Mutating a minibinder against diphthamide biosynthesis protein 3

The target, eukaryotic diphthamide biosynthesis protein 3: METRTGTTTSSSAGSTFEVSREGNIAGFREELIYETISLDDCHYDESLRVFYYACPCGDLFEFTLEQLEAGNLVSECPSCSLRVRVDLKDGDLDPYTAA

The starting binder, 94 residues long: SFLRYVIRMHREFFYRMHPEKAPGGGGEEERFFEASEEDIREIKMIADYIKIIVREYSEEEVRRMLREELPSEADEEVREGFMRNYRFYWLKAQ

The site centered on a cysteine-rich patch of the target, formed by the strands and loop from Tyr53 to Leu60 and a second loop around Ser79 and Cys80. Tyr34 and the stretch from Asp40 to Cys42 extended it.

The binder's Phe13 and Met17, on helix 1, rested against target Cys57 and Cys80, while its His18 met Ser79. On helix 2, binder Ile43 lay against target Tyr34 and Pro56. Helix 4 set Phe88 and Tyr89 against the target's Ala54 strand, and its Arg84, Asn85 and Lys92 formed hydrogen bonds to the target backbone.

All structures and outcomes here were computed, and none was measured. Each variant was made from the best design so far, called the baseline, and compared with it.

1. F33Y made the modelled interaction much stronger. Phe33, in a binder loop, had made no lasting contact, whereas Tyr33 formed a backbone hydrogen bond to target Ser81. Binder His18 also gained packing against Cys57 and a new hydrogen bond to Ser79, and binder Lys44 bonded to the backbone of Tyr34. Since the link to Ser81 ran through the backbone, the added hydroxyl may have acted indirectly, by changing how the loop settled. This variant became the baseline.

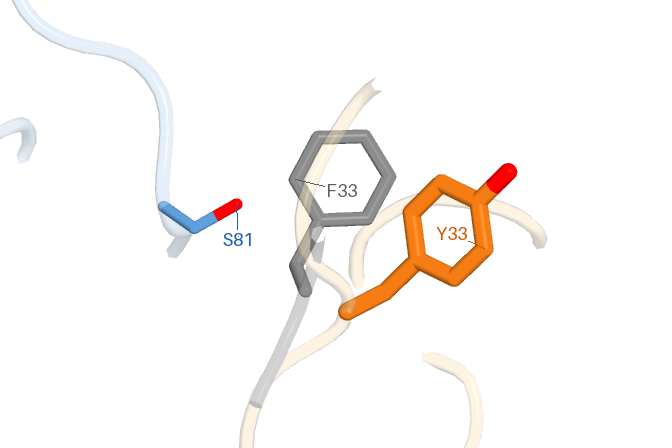
F33Y beside target Ser81, with the old binder laid onto the new pose, the old side chain in gray, the new one in orange and the target in blue. Each close-up shows one of several predicted models, with close polar atoms joined by dashes; a bond that most other predictions lack is treated as absent in the text.

2. F88R was predicted to be very harmful. On helix 4, Phe88 had lain against target Tyr53 and Ala54, and with arginine there the binder could not be placed reliably. A flexible, charged side chain was probably a poor substitute for a flat ring on this largely nonpolar surface. The baseline kept Phe88.

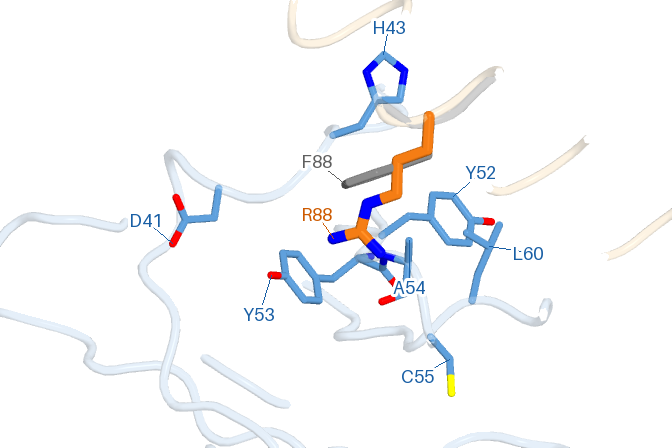
F88R laid onto the earlier design's pose, with target residues including Tyr53, Ala54 and Leu60.

3. With E37Q, the modelled interaction became much weaker. Glu37, on helix 2, had leaned on target Leu32, but glutamine found no consistent partner. Binder His18 lost a hydrogen bond to Ser79, although binder Arg84 gained packing against Gly58. Glutamine is about the size of glutamate but uncharged, so the charge may have helped position this part of the helix. The mutation was dropped.

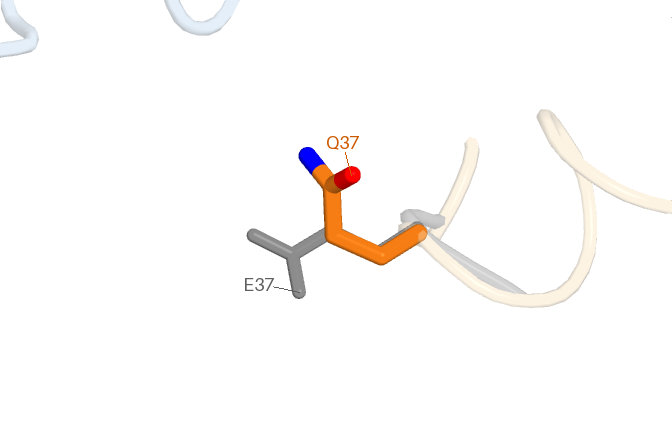
E37Q, with the old binder laid onto the new pose and no target residue near enough to draw.

4. F88I was computed to be strongly unfavorable and was discarded. Without the ring that had covered target Tyr53 and Ala54, the complex had no dependable arrangement. Isoleucine is nonpolar, but shorter and branched near the backbone. Taken with the arginine result, this suggested that position 88 depended on the reach and flat shape of phenylalanine, and that hydrophobicity alone was not enough.

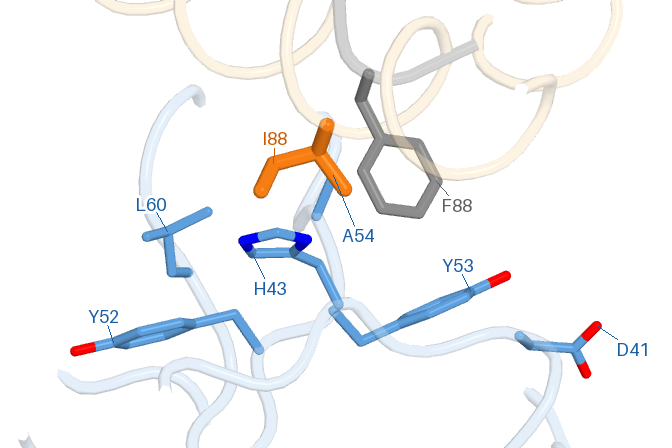
F88I among target residues including His43, Tyr53 and Ala54.

5. Y33N and R84L together weakened the modelled interaction greatly, and neither was kept. In the baseline, binder Tyr33 had bonded to Ser81, while Arg84 on helix 4 had bonded to the backbone of target Gly58 and lain along Asp59 and Leu60. The variant's position on the target was uncertain. Leucine's side chain cannot donate a hydrogen bond, which was one plausible cost, but the two mutations could not be judged separately.

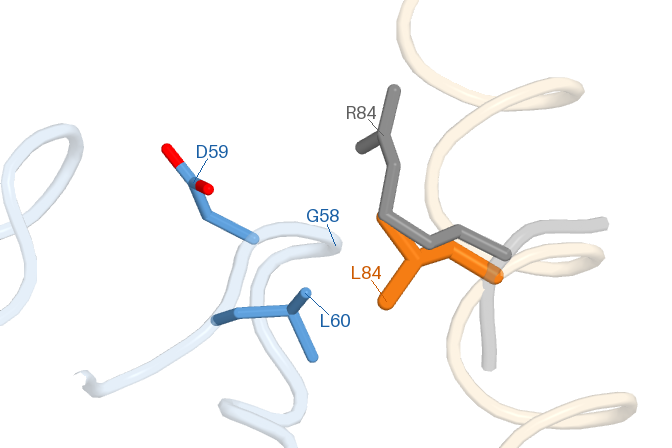
R84L, one mutation of the pair, near target Gly58, Asp59 and Leu60.

6. E37W was predicted to do substantial harm, so Glu37 stayed. Despite its large nonpolar surface, tryptophan did not hold the contact that glutamate had made with target Leu32, and it established no other. As with glutamine, the setback coincided with losing Leu32, which hinted that this contact mattered to the baseline of the time.

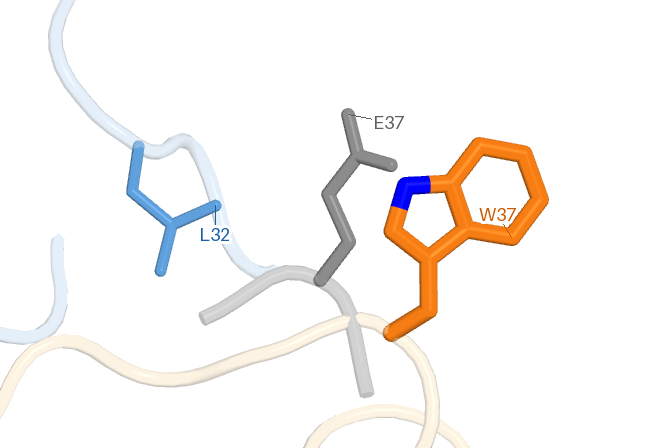
E37W and target Leu32.

7. The pair G81T and N85I was computed to be highly unfavorable. On helix 4, Gly81 had only grazed target Gly58, and Asn85 had hydrogen-bonded to the backbone of Cys55. No trustworthy model of the new complex emerged. Two branched side chains may have crowded the target backbone, and isoleucine also removed a bonding amide, but the share of each mutation was unknown. The baseline stood.

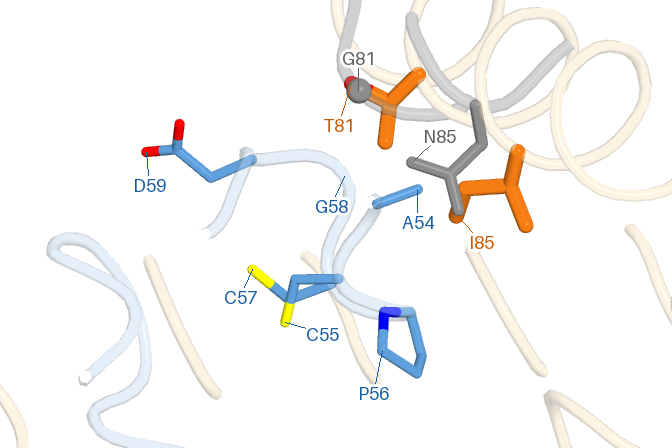
N85I and G81T facing the target segment from Ala54 to Asp59.

8. Combining Y33H with R84K left the modelled interaction far weaker. Binder Tyr33 had linked to Ser81 and binder Arg84 to Gly58, but the variant was placed too uncertainly to tell what their replacements touched. Lysine keeps the positive charge while lacking arginine's broad hydrogen-bonding tip, and histidine offers a smaller ring than tyrosine. Either difference could have mattered, and both mutations were left behind.

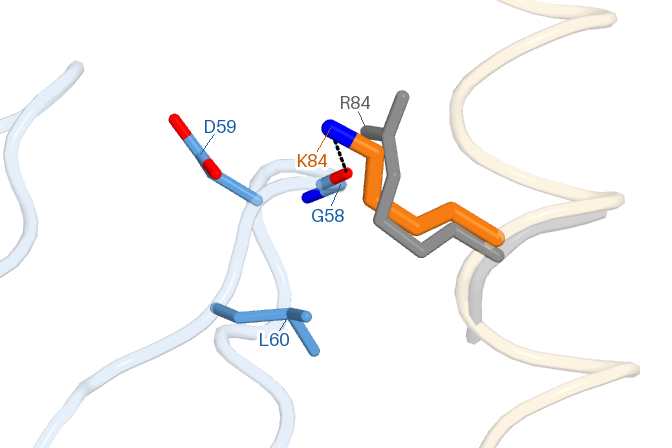
R84K, one of the two mutations, beside target Gly58, Asp59 and Leu60.

9. F14Y was predicted to be very harmful and was not retained. On helix 1, both the old ring and the new one merely brushed target Cys57, but binder His18 lost a hydrogen bond to Ser79. The extra hydroxyl may have disturbed the binder's local packing, though the contacts did little to explain so large an effect.

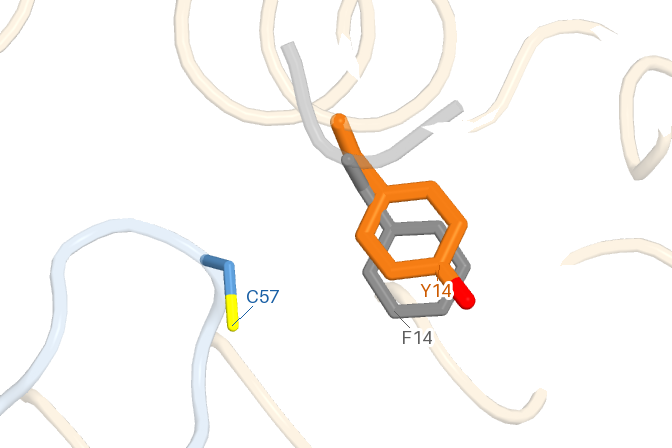
F14Y next to target Cys57.

10. F14L sharply weakened the modelled interaction. Leucine actually sat more snugly against target Cys57 than phenylalanine had, and binder Arg84 gained contact with Gly58. However, binder Met17 came away from Cys80, and His18 lost its Cys57 packing and a hydrogen bond to Ser79. Both substitutions at position 14 thus suggested that Phe14 helped hold its neighbors in place, and it remained in the baseline.

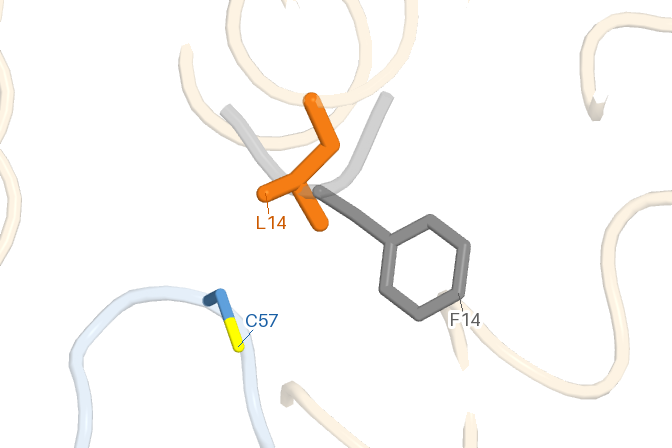
F14L with target Cys57.

11. F32Y and A47V, made together, were computed to be strongly favorable. In the binder loop, Phe32 had lacked a stable contact, and Tyr32 now rested on target Ser81. On helix 2, Ala47 had skimmed Tyr34, whereas the larger Val47 reached Pro56, a natural nonpolar partner. Binder Lys92 gained a salt bridge to Asp41 and a hydrogen bond to its backbone. Meanwhile, binder Ile43, Arg84 and Tyr89 lost packing against Leu82, Asp59 and Ala54, respectively. Neither mutation could be credited alone, and both entered the baseline.

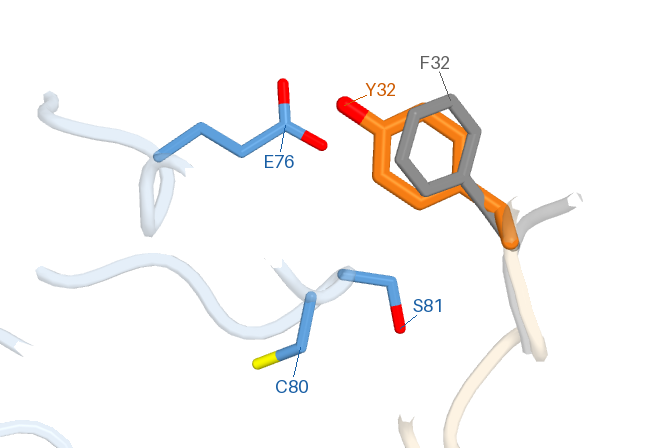
F32Y, one mutation of the pair, with target Glu76, Cys80 and Ser81.

12. I43G strengthened the modelled interaction. Ile43 had pressed against target Tyr34 and Pro56, which glycine hardly reached. Elsewhere, though, binder Phe13 gained packing against Pro56, Ala35 met Leu82, and Tyr89 returned to Ala54. Binder Tyr32 lost its Ser81 contact, and Lys92 its salt bridge and hydrogen bond to Asp41. Glycine usually destabilizes a helix, but removing bulk may have let the surrounding surface fit better. I43G was carried forward.

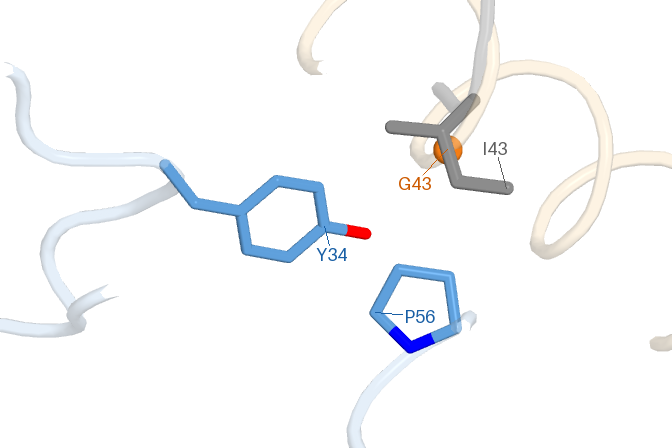
I43G opposite target Tyr34 and Pro56.

13. E37Y was predicted to be harmless but no real help, and the baseline kept glutamate. Tyrosine made only glancing contact with target Leu32, where Glu37 had packed. A negative charge was therefore apparently dispensable here. Because glutamine and tryptophan had been tried on an earlier baseline, the milder result could have reflected either tyrosine itself or the changed interface around it.

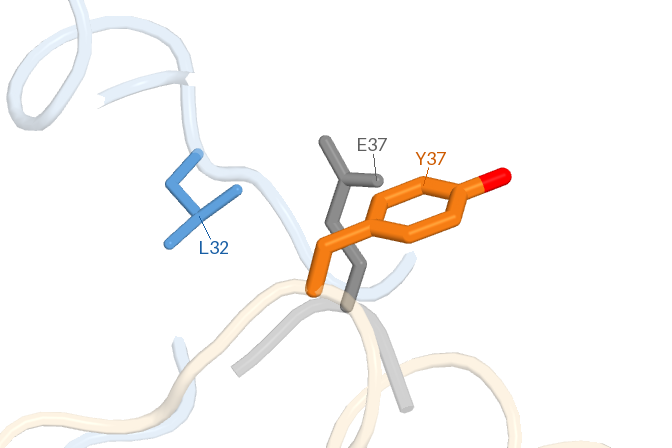
E37Y alongside target Leu32.

14. After N85T, the modelled interaction was about as strong as before. Threonine gave up asparagine's hydrogen bond to the backbone of target Cys55 and only lightly touched Ala54, Cys55 and Gly58, while binder Tyr32 regained Ser81. The bond seemed expendable in this setting, a reason not to blame its loss alone for the result of variant 7. Asn85 was retained.

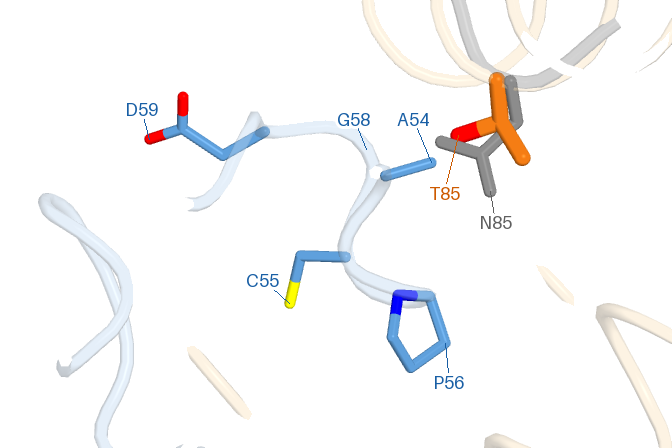
N85T near target Ala54, Cys55, Pro56, Gly58 and Asp59.

15. K92N was computed to be neutral and was not adopted. On helix 4, Lys92 had bonded to the backbone of target Asp40 and Cys42 and lain against Asp41. The shorter asparagine bonded to His43 instead. Binder Phe88 also met His43, Tyr32 met Ser81, and binder Glu34 formed a salt bridge with target Arg83. These gains may have offset the lost lysine contacts.

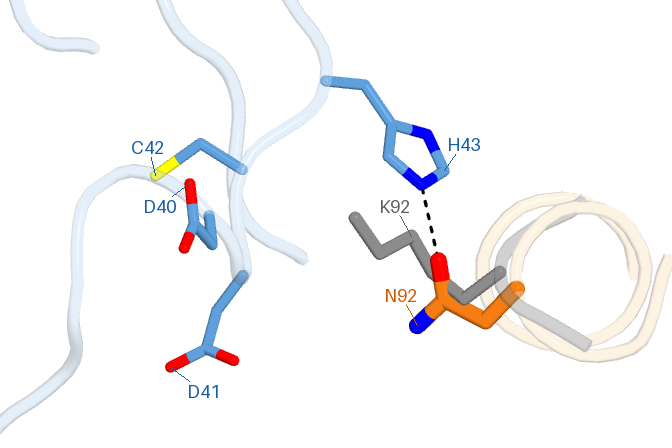
K92N with target Asp40, Asp41, Cys42 and His43.

16. G43A with K92R left the modelled interaction essentially unchanged. Alanine's methyl group restored packing against target Tyr34 and Pro56. Arginine stayed against Asp41 and bonded to the backbone of Asp40 and Asp41, where lysine had used Asp40 and Cys42. Binder Tyr32 and Glu34 again engaged Ser81 and Arg83, but binder Met17 lost Cys57 and Ala35 lost Leu82. The mutations may each have been neutral or may have cancelled out, and neither was kept.

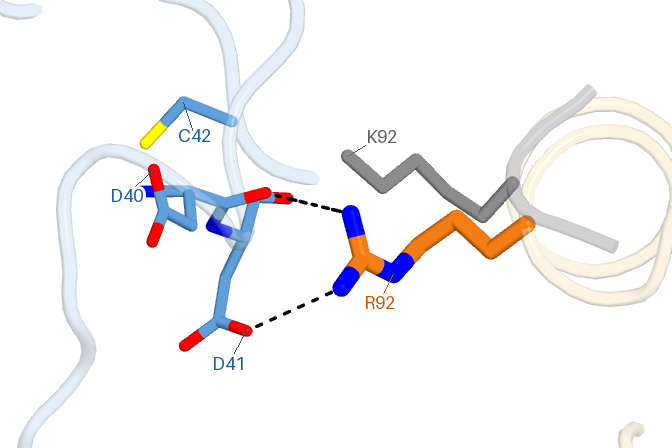
K92R, one of the two mutations, beside target Asp40, Asp41 and Cys42.

17. K44L was predicted to be neither helpful nor harmful. Lys44, on helix 2, had both packed against target Tyr34 and hydrogen-bonded to its backbone. Leucine preserved just the packing, which suggested that nonpolar contact with the tyrosine was sufficient here. The baseline did not change.

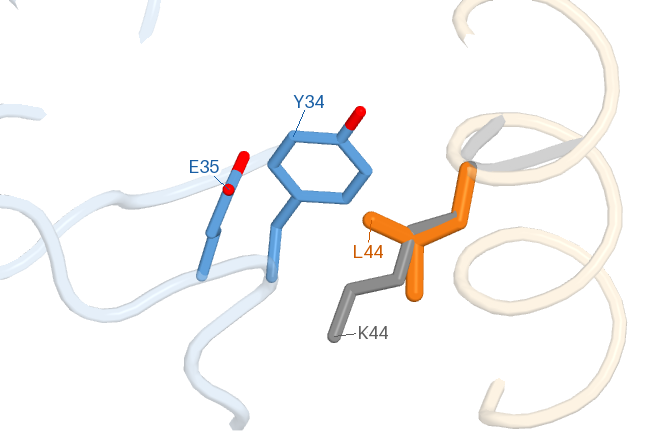
K44L near target Tyr34 and Glu35, with the old binder laid onto the new pose.

18. Y49M made no appreciable difference to the modelled interaction and was not taken up. Neither tyrosine nor methionine at this helix 2 position kept contact with the target, which probably explained the tolerance. A salt bridge appeared between binder Glu34 and target Arg83, again without a predicted gain overall.

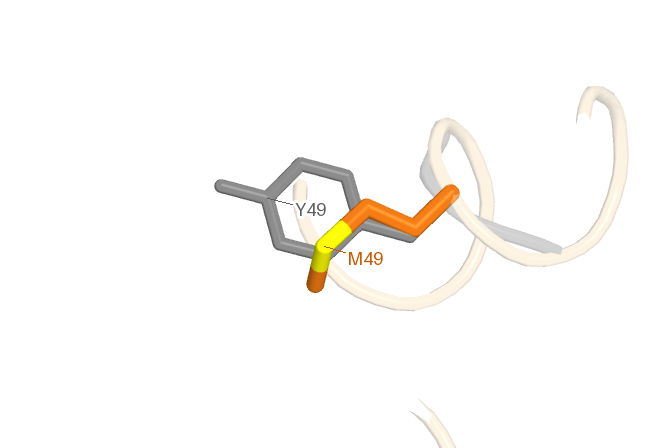
Y49M, with no target residue close enough to be shown.

The best design overall was variant 12, which carried F32Y, F33Y, I43G and A47V. Its interface was predicted with confidence, and its modelled interaction was far stronger than that of the starting binder.

Its sequence: SFLRYVIRMHREFFYRMHPEKAPGGGGEEERYYEASEEDIREGKMIVDYIKIIVREYSEEEVRRMLREELPSEADEEVREGFMRNYRFYWLKAQ

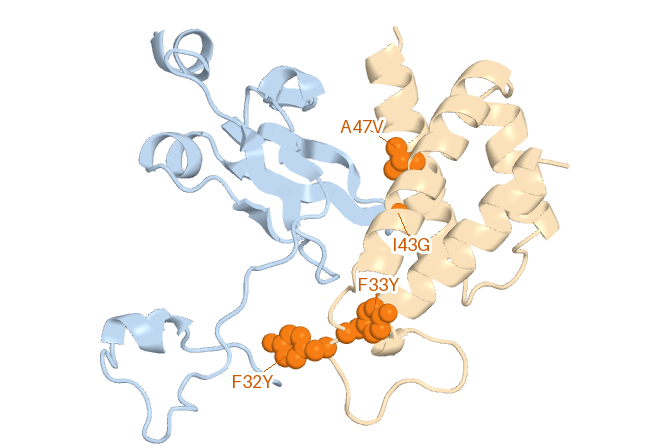
The whole final complex, with the target in pale blue, the binder in pale orange and the side chains that differ from the start as orange spheres.

Against this target, the predictions favored nonpolar cover for Pro56, Cys57, Cys80 and Leu82, surrounded by hydrogen bonds. Binder Phe13, Met17 and Val47 supplied much of the cover, with His18 bonding to Ser79 and Phe14 apparently acting as support. In the binder loop, tyrosine was preferred to phenylalanine at 33, and both Tyr33 and Ala35 made backbone hydrogen bonds to Ser81. On helix 2, Glu37, Ile40 and Lys44 lay across target Leu32 and Tyr34, and a very small residue suited position 43. On helix 4, the favored arrangement had a phenylalanine ring at 88 against Tyr53 and Ala54, and Arg84 reaching the Gly58 backbone, although that arginine was only ever replaced alongside Tyr33.

The predictions left room for leucine at binder position 44, methionine at 49, threonine at 85, asparagine at 92 and tyrosine at 37, each tried singly. They argued against trading the Phe88 ring for a charged or branched side chain, replacing Phe14 with tyrosine or leucine, and putting glutamine or tryptophan at 37. They also disfavored changing Tyr33 and Arg84 together, or placing branched residues at both 81 and 85.